# Designing an antibody Fv against a Planctomycetia WYL domain-containing protein

Target: MTIEFWPRRRKPRAAPKPKPRRQRRPKLPIRAGQAHQKLSQAIICGDHELASWLDLVVKQDLVIGPPDAVKDLRERLDAVMEPLPA

Starting Fv, numbered sequentially along each chain: VH: QVQLVQSGAEVKKPGASVKVSCKASGYTSTSGAMHWVRQAPGQGLEWMGTILPVFDTTNYAQKFQGRVSMTRDTSTSTVYMELSSLRYEDTAVYYCARQELGRRKKKKEPSYMAFAYWGQGTLVTVSS VL: QSVLTQPASVSGSPGQSITISCTGTSSDIGNSKYVSWYQQHPGKAPKLMIYEVSKRPSGVSSRFSGSKSGNTASLTISGLQAEDEADYYCFSPANNNNHVFGGGTKLTVL

Backbone model:
């Protein structure tokens, strides 16, 4: 299985300038539940830069929480992210 | 290589619902981001929404909010799109398309790719 | 609703180069690094030709190239061949949480 990114929330947001939609890296260390939520939202909304940064945060063990929750997050992230074809 | 196989053509009456399936198979058939895109006869492509099955997360186009539901069955590597309150203008070919994400081995970062794999399409005809 | 604008049709002769434009706003094209292009022959599913503005998937001819300037993305096809006759769509995931396709361009090879 392979995955491509999808954008975050779009146009009807009546938000000011576009930069906020991919903004605000969360403070570290990040809780597992918050990481799960932000990572899945970044992926589905196409915020590639935030998703890449969160992927790195998870891979470098900068997530805190119950060990089972941290492990579950890693497993889900690994299932979503596959090696690209050559 | 990934293959996406969709359920067969359907004929529905206005007001009914339709549920189209998309089964992923092949070398890396695990779930990821799956999109639904439709194309009315003689018209262009229209994005309907996305499901990220591993996280059970959906994002629907505003036009379809309230009428579309995307679900998954991870045990069969299948996603579903259900469109309710069908109208004549919903007559279209409905495609599932897989968004690939990957980590470049050297940098271990996700790469963003568009729709590399498409199902064969499912014609839904809404007719009285 | 946000719409990516493409010309309805373009044409060229075999061996020539043509460019198909895709124009949006800063939020859907200008600031996006993830514009992609799709080729669709009649009766078939679309095929990915360009991703991340200018990258080609394995198996796509180097005759296809992509670029972006300001709020306009461009698909250029060099050395036109008869089999390039198809519909072409641009796509951008950066349109305010709403994915959009361009309206499509019919390429005719004369």
């Amino acid at each position: 299985m392979t995955i491509e990114f999808w954008p975050r929330r779009r146009k009807p947001r009546a938000a000011p300038k576009p930069k906020p939609r991919r903004q605000r890296r969360p403070k570290l260390p990040i809780r597992a539940g918050q990481a799960h939520q932000k990572l899945s939202q970044a992926i589905i909304c196409g915020d590639h830069e935030l998703a890449s940064w969160l992927d790195l945060v998870v891979k470098q063990d900068l997530v805190i929480g119950p060990p089972d929750a941290v492990k579950d997050l890693r497993e889900r992230l690994d299932a979503v992210m596959e090696p690209l074809p050559a | 290589q990934v293959q996406l196989v969709q359920s067969g053509a359907e004929v529905k009456k206005p007001g009914a619902s339709v549920k189209v399936s998309c089964k992923a198979s092949g070398y890396t058939s695990t779930s990821g981001a799956m999109h639904w895109v439709r194309q009315a006869p003689g018209q262009g492509l229209e994005w309907m929404g996305t499901i990220l099955p591993v996280f059970d997360t959906t994002n629907y186009a505003q036009k379809f909010q309230g009428r579309v539901s995307m679900t998954r069955d991870t045990s069969t590597s299948t996603v579903y799109m259900e469109l309710s309150s069908l109208r004549y203008e919903d007559t279209a070919v409905y495609y599932c398309a897989r968004q690939e994400l990957g980590r470049r081995k050297k940098k271990k970062e996700p790469s963003y790719m568009a729709f590399a794999y498409w199902g064969q399409g499912t014609l839904v005809t809404v007719s009285s | 609703q946000s719409v990516l604008t493409q010309p309805a049709s373009v044409s060229g002769s075999p061996g020539q180069s043509i460019t198909i434009s895709c124009t949006g706003t800063s939020s859907d094209i200008g600031n996006s690094k993830y514009v992609s292009w799709y080729q669709q022959h009649p009766g078939k599913a679309p095929k990915l030709m360009i991703y991340e503005v200018s990258k080609r998937p394995s198996g796509v001819s180097s005759r296809f190239s992509g670029s972006k300037s300001g709020n306009t993305a461009s698909l250029t096809i060099s050395g036109l061949q008869a089999e390039d006759e198809a519909d072409y769509y641009c796509f951008s995931p950066a349109n305010n949480n709403n994915h959009v396709f361009g309206g499509g361009t019919k390429l005719t090879v004369l």

The structures and binding effects described here, however plausible, are predicted rather than measured.

## The acidic patch and the helix around target I44

Following VH T28I/R98Y/R103F in round 1, predicted binding is greatly reduced. In the starting design, VH T28 rests against target E82, VH R98 forms a salt bridge with it, and VH R103 pairs with target D55 and D78. The variant has no reliable pose. Uncharged rings cannot form those salt bridges, a likely cause, though no mutation is isolated.

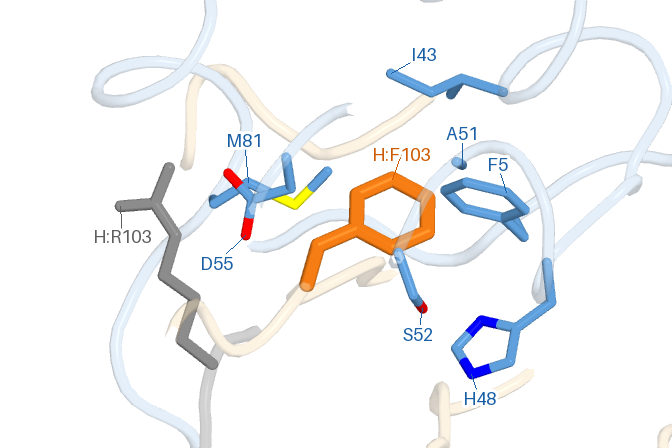
VH R103F, overlaid on the earlier pose near target S52, D55 and M81, with the old side chain gray, the new one orange and target residues blue. In every panel, a dashed line is a polar contact in that particular model; the discussion ignores those that don't recur across predictions.

In round 2, the predicted effect of VH L52Y/R98F with VL N97W is detrimental. Originally, VH L52 fits against target S40, I43 and V80, and VL N97 against target R8. The variant cannot be placed confidently. Crowding by larger rings or loss of the salt bridge to target E82 could be responsible.

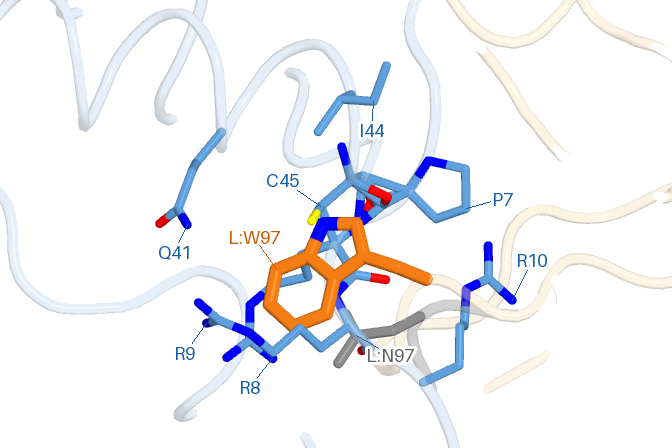
VL N97W, overlaid on the earlier pose near target R8, R9 and I44.

Round 3 assesses VH T50V, which is predicted to bind less strongly than the running best, still the starting design. The threonine lies against target I44. Valine is similar in size and more hydrophobic, yet gives no dependable pose, so contacts do not explain the loss.

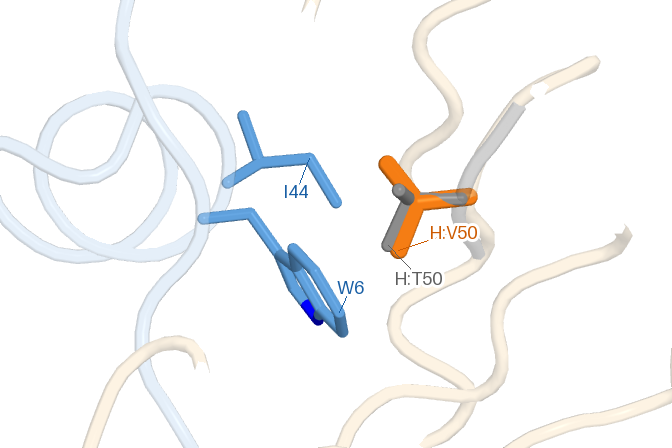
VH T50V, overlaid on the earlier pose beside target W6 and I44.

Following VH R103Q/Y112N with VL S27A in round 4, modelled binding falls sharply, and the pose is uncertain. Glutamine lacks the charge that paired VH R103 with target D55 and D78, and asparagine lacks the ring that VH Y112 laid against target H48. VL S27 had no steady contact, making the VH mutations the likelier causes.

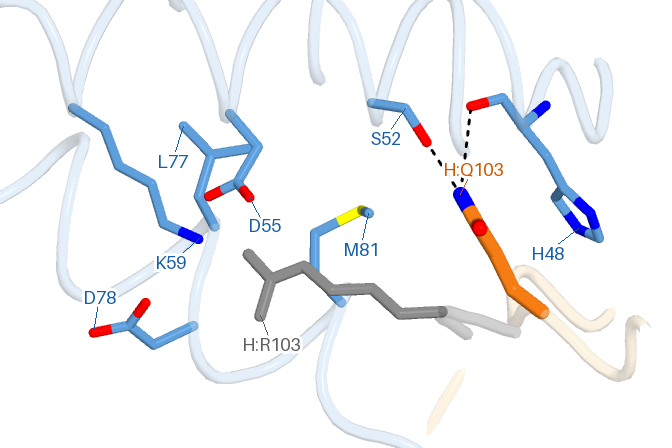
VH R103Q, with target D55, K59, D78 and M81.

## The surface around target M81, I44 and H48

The predicted effect of VH S31K/E109G/P110L in round 5 is strongly favorable, and this becomes the running best. VH S31 only grazed target A79, whereas the longer lysine lies along target A79 to M81 and hydrogen-bonds to the backbone of D78, A79 and M81. VH L110 keeps proline's contacts with target S52, D55 and M81, adds A51, and forms a backbone hydrogen bond to S52. Position 109 contributes little contact either way. The pose shifts, adding hydrogen bonds from VH T30 and N59 to the target backbone, so credit cannot be divided.

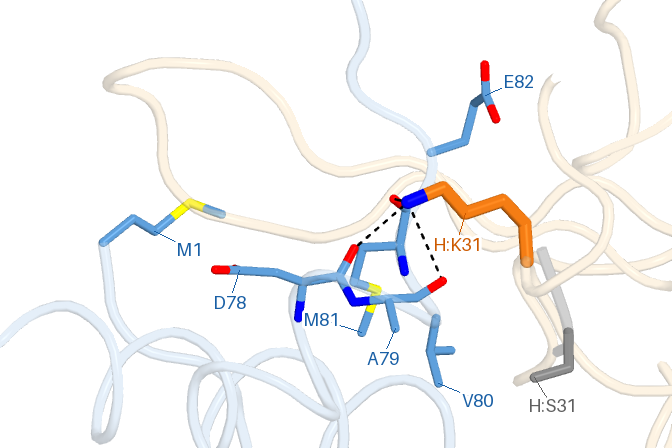
VH S31K, with target D78, A79, V80 and M81.

Round 6 assesses VH T50G, which is predicted to bind more strongly than the running best and replaces it. Glycine gives up most of the contact with target I44, but VH T57 now reaches target Q41 and VH N59 reaches target C45. Removing the side chain may let CDR-H2 settle closer to this helix.

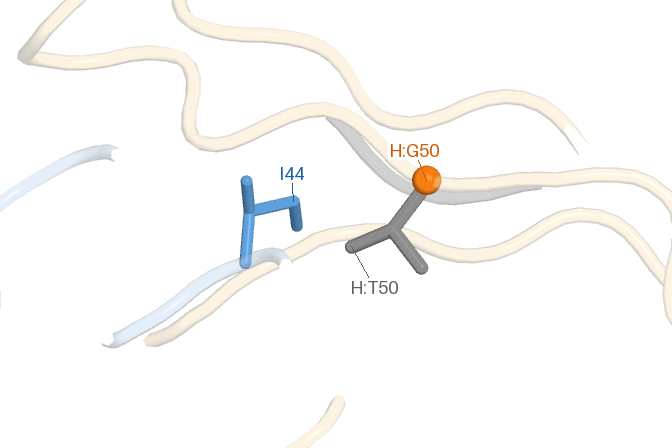
VH T50G beside target I44.

Following VH Y112F in round 7, predicted binding is essentially unaltered, and the running best stays. Phenylalanine keeps the contact with target H48 and adds I43 and A51. The tyrosine hydroxyl appears dispensable, and the extra contacts bring no clear benefit.

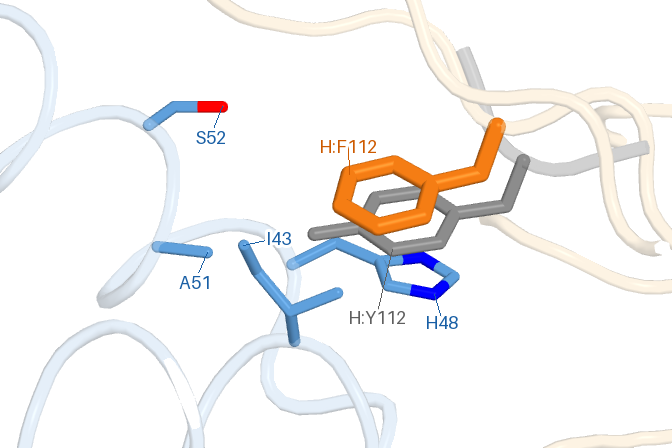
VH Y112F, with target I43, H48 and A51.

In round 8, the computed effect of VH E100K/K108G/Y112F is favorable, and all three are carried forward. VH E100 sat near the like charge of target E82; lysine removes that repulsion and lies against target E82 and L84. VH G108 gives up contact with target L56, and VH F112 meets target I43 and H48. VH M113 gains target P85, while VH K31 loses some contacts, including its bond to target D78. Since Y112F alone was neutral, the charge reversal is a plausible contributor, but it is not separated from K108G.

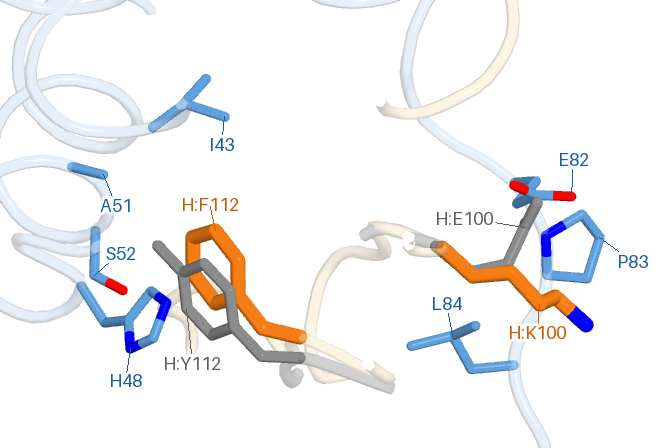
VH Y112F and E100K, with target I43, H48, E82 and L84.

## The CDR-H2 contacts and neighboring loops

Round 9 assesses VH F55N/N59I/L110H, which is expected to bind far less strongly than the running best. VH F55 spans target H36, S40, L73, R76, L77 and V80, but asparagine reaches only R76. VH I59 still lies against target I44 and C45 but loses the hydrogen bond to the I44 backbone. VH H110 hydrogen-bonds to target S52 and D55 and loses A51. The pose shifts, and the new polar bonds apparently cannot repay the lost hydrophobic packing.

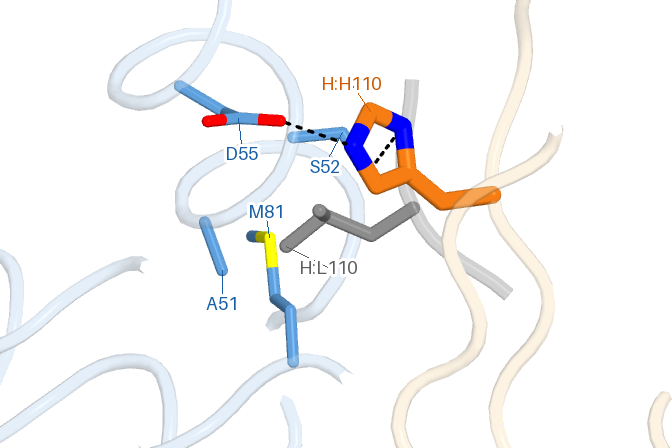
VH L110H, with target A51, S52, D55 and M81.

Following VH G32F/T58E/F112L in round 10, predicted binding is reduced. VH F32 presses against target V80 and E82, but glycine's backbone hydrogen bond to V80 disappears. VH E58 gains a backbone hydrogen bond to target Q41, while VH L112 keeps target H48 and loses I43. VH K31 and N59 also lose their bonds to the target backbone, suggesting that the loops sit less well.

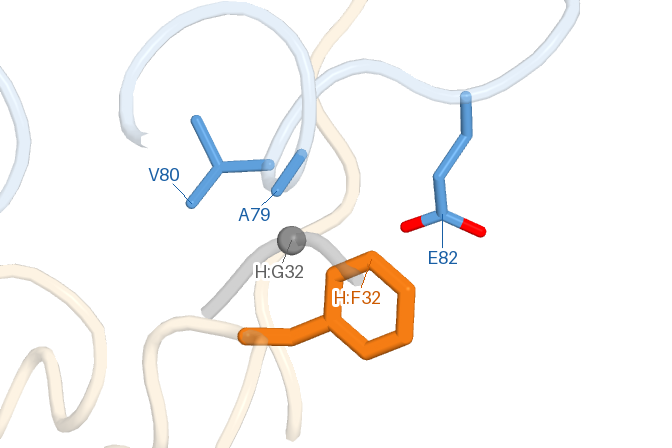
VH G32F, with target A79, V80 and E82.

The predicted effect of VH L52K in round 11 is strongly detrimental. Leucine nestles against target S40 and I43, and with lysine no trustworthy pose emerges. This single mutation suggests that the site suits a compact hydrophobic side chain, probably because a charge would be buried without a partner.

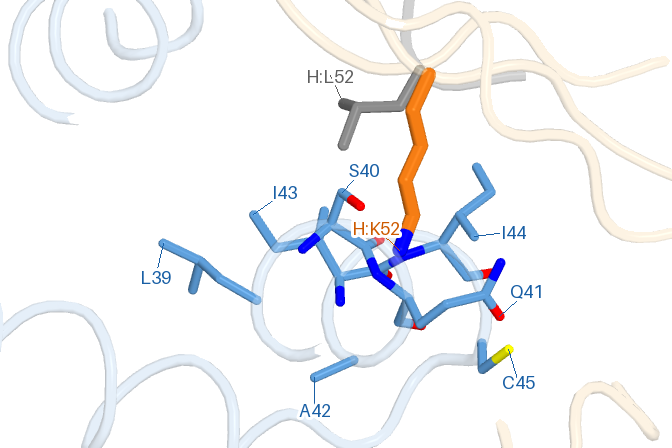
VH L52K, overlaid on the earlier pose near target S40, I43 and I44.

Round 12 assesses VH L101I/G109E/L110I, which is predicted to bind about as strongly as the running best and is not kept. VH I101 retains target I43 and the backbone hydrogen bond with E82, and adds V80 and M81. VH I110 reproduces leucine's contacts, and VH E109 only brushes the target. The salt bridge from VL K33 to target E49 is lost. Either branched hydrophobic residue seems acceptable at 101 and 110.

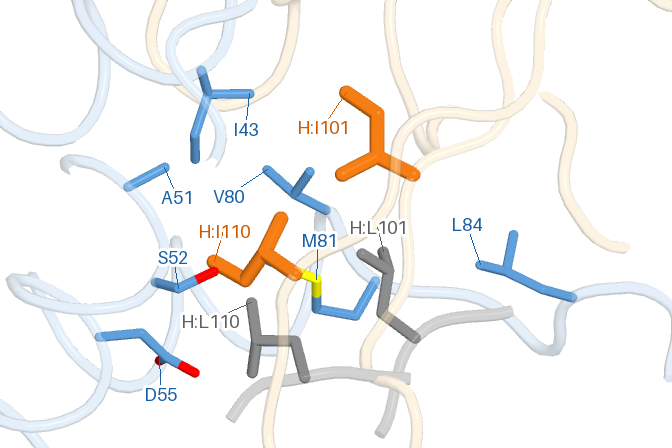
VH L110I and L101I, with target I43, S52, V80 and M81.

## The VH 50 site and its surroundings

Following VH G50A/F112L with VL Y51V in round 13, modelled binding is weaker. VH A50 restores packing on target I44, VH L112 again loses target I43, and VL V51 gives up a marginal contact with target P85. The salt bridge to target E49 also goes. The result fits a preference for glycine at VH 50 and a ring at 112, without isolating either.

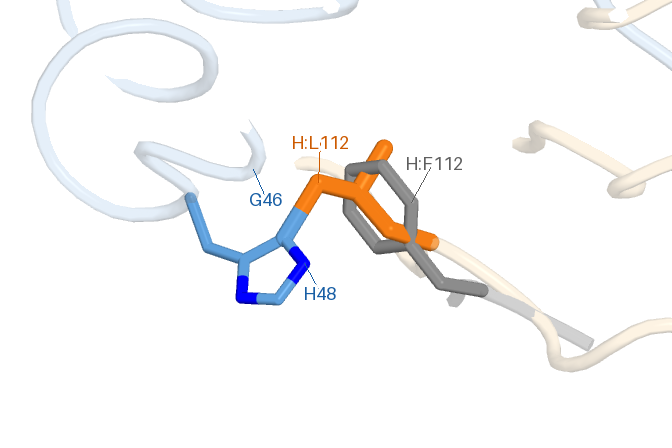
VH F112L near target G46 and H48, with the old binder overlaid on the new pose.

In round 14, the predicted effect of VH G50W/F55H/G102W is highly unfavorable. Both glycines made only light contact. VH W50 now meets target S40 and I43, and VH W102 spreads across a surface that includes target I43, H48, V80 and M81. VH H55 leaves most of phenylalanine's site for target D72, E75 and R76. The pose is different, suggesting that the bulky rings displace the Fv, and their many contacts do not compensate.

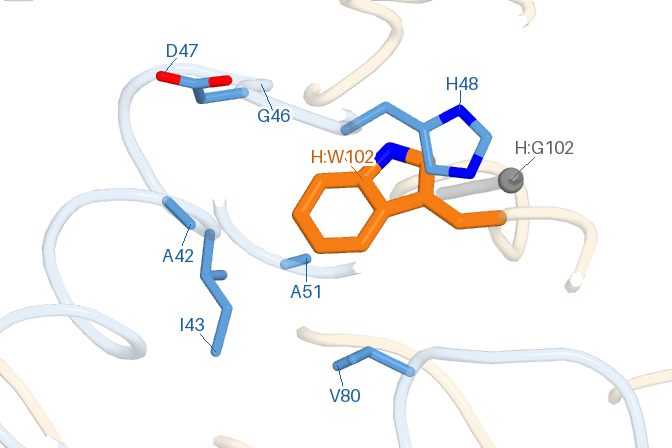
VH G102W near target I43, H48 and V80, with the old binder overlaid on the new pose.

Round 15 assesses VH K31N/G50T/K100I, which is expected to bind less strongly than the running best. VH N31 touches target A79 but loses lysine's hydrogen bond to the M81 backbone. VH I100 keeps target E82 and loses L84, and VH T50 returns to target I44. The pose shifts, separating VH G32 and F55 from target V80. Removing positive charge near target E82 and refilling VH 50 may both contribute.

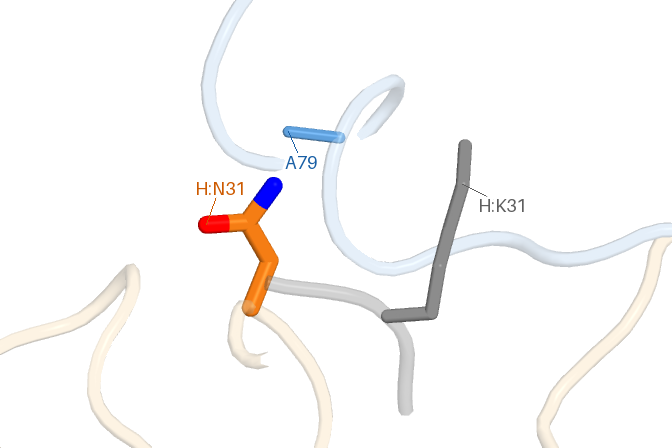
VH K31N near target A79, with the old binder overlaid on the new pose.

Following VH G50Y/G109Q with VL K33N in round 16, predicted binding drops steeply, and no pose can be assigned with confidence. The glycines only skimmed target I44 and S52, while VL K33 paired with target E49. Crowding at VH 50 seems the likelier cause, since round 12 tolerated both a larger residue at VH 109 and loss of that salt bridge.

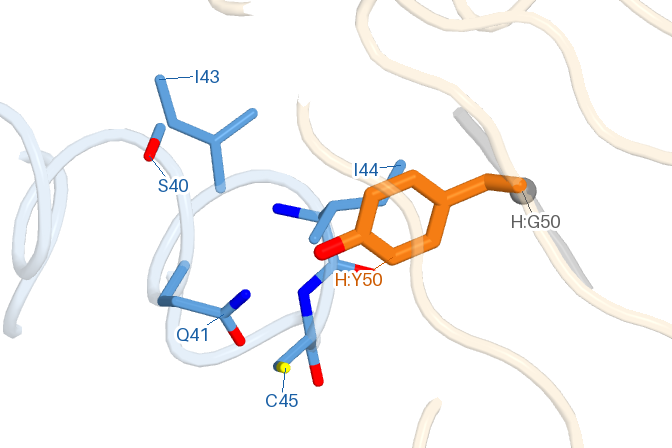
VH G50Y, overlaid on the earlier pose near target S40, I43 and I44.

## The overall best design

The round 8 design is the best overall, with a confidently modelled interface and far stronger predicted binding than the start. It carries VH S31K/T50G/E100K/K108G/E109G/P110L/Y112F and an unchanged VL.

Sequence: VH: QVQLVQSGAEVKKPGASVKVSCKASGYTSTKGAMHWVRQAPGQGLEWMGGILPVFDTTNYAQKFQGRVSMTRDTSTSTVYMELSSLRYEDTAVYYCARQKLGRRKKKGGLSFMAFAYWGQGTLVTVSS VL: QSVLTQPASVSGSPGQSITISCTGTSSDIGNSKYVSWYQQHPGKAPKLMIYEVSKRPSGVSSRFSGSKSGNTASLTISGLQAEDEADYYCFSPANNNNHVFGGGTKLTVL

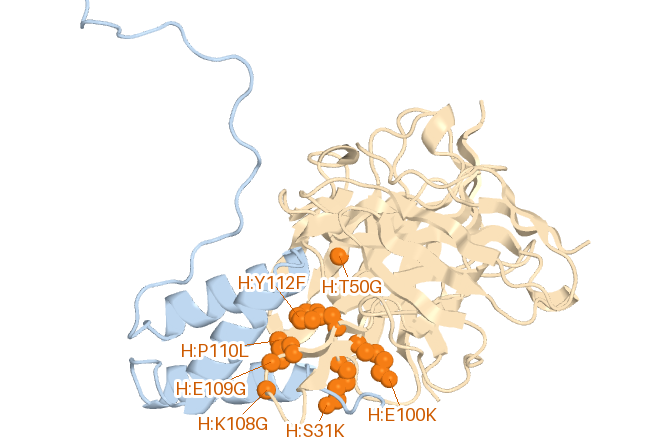
The final complex, with the target pale blue, the binder pale orange and side chains that differ from the start as orange spheres.

## What the target wants

The predictions favor hydrophobic packing on the target's helices: leucine at VH 52 against S40 and I43, phenylalanine at VH 55 against L73, L77 and V80, leucine or isoleucine at VH 101 and 110, and an aromatic ring at VH 112 against H48.

They also favor positive charge near the target's acidic residues, with VH R103 facing D55 and D78, and VH R98, K100 and K31 around E82. Hydrogen bonds from VH K31, G32, N59 and L101 to the target backbone appear to hold the loops in place.

The clearest single-mutation preferences are for glycine at VH 50 and against lysine at VH 52. Combined mutations further argue against replacing either arginine, putting polar residues at VH 55, or adding bulk at VH 32, 50 or 102, even where it creates new contacts.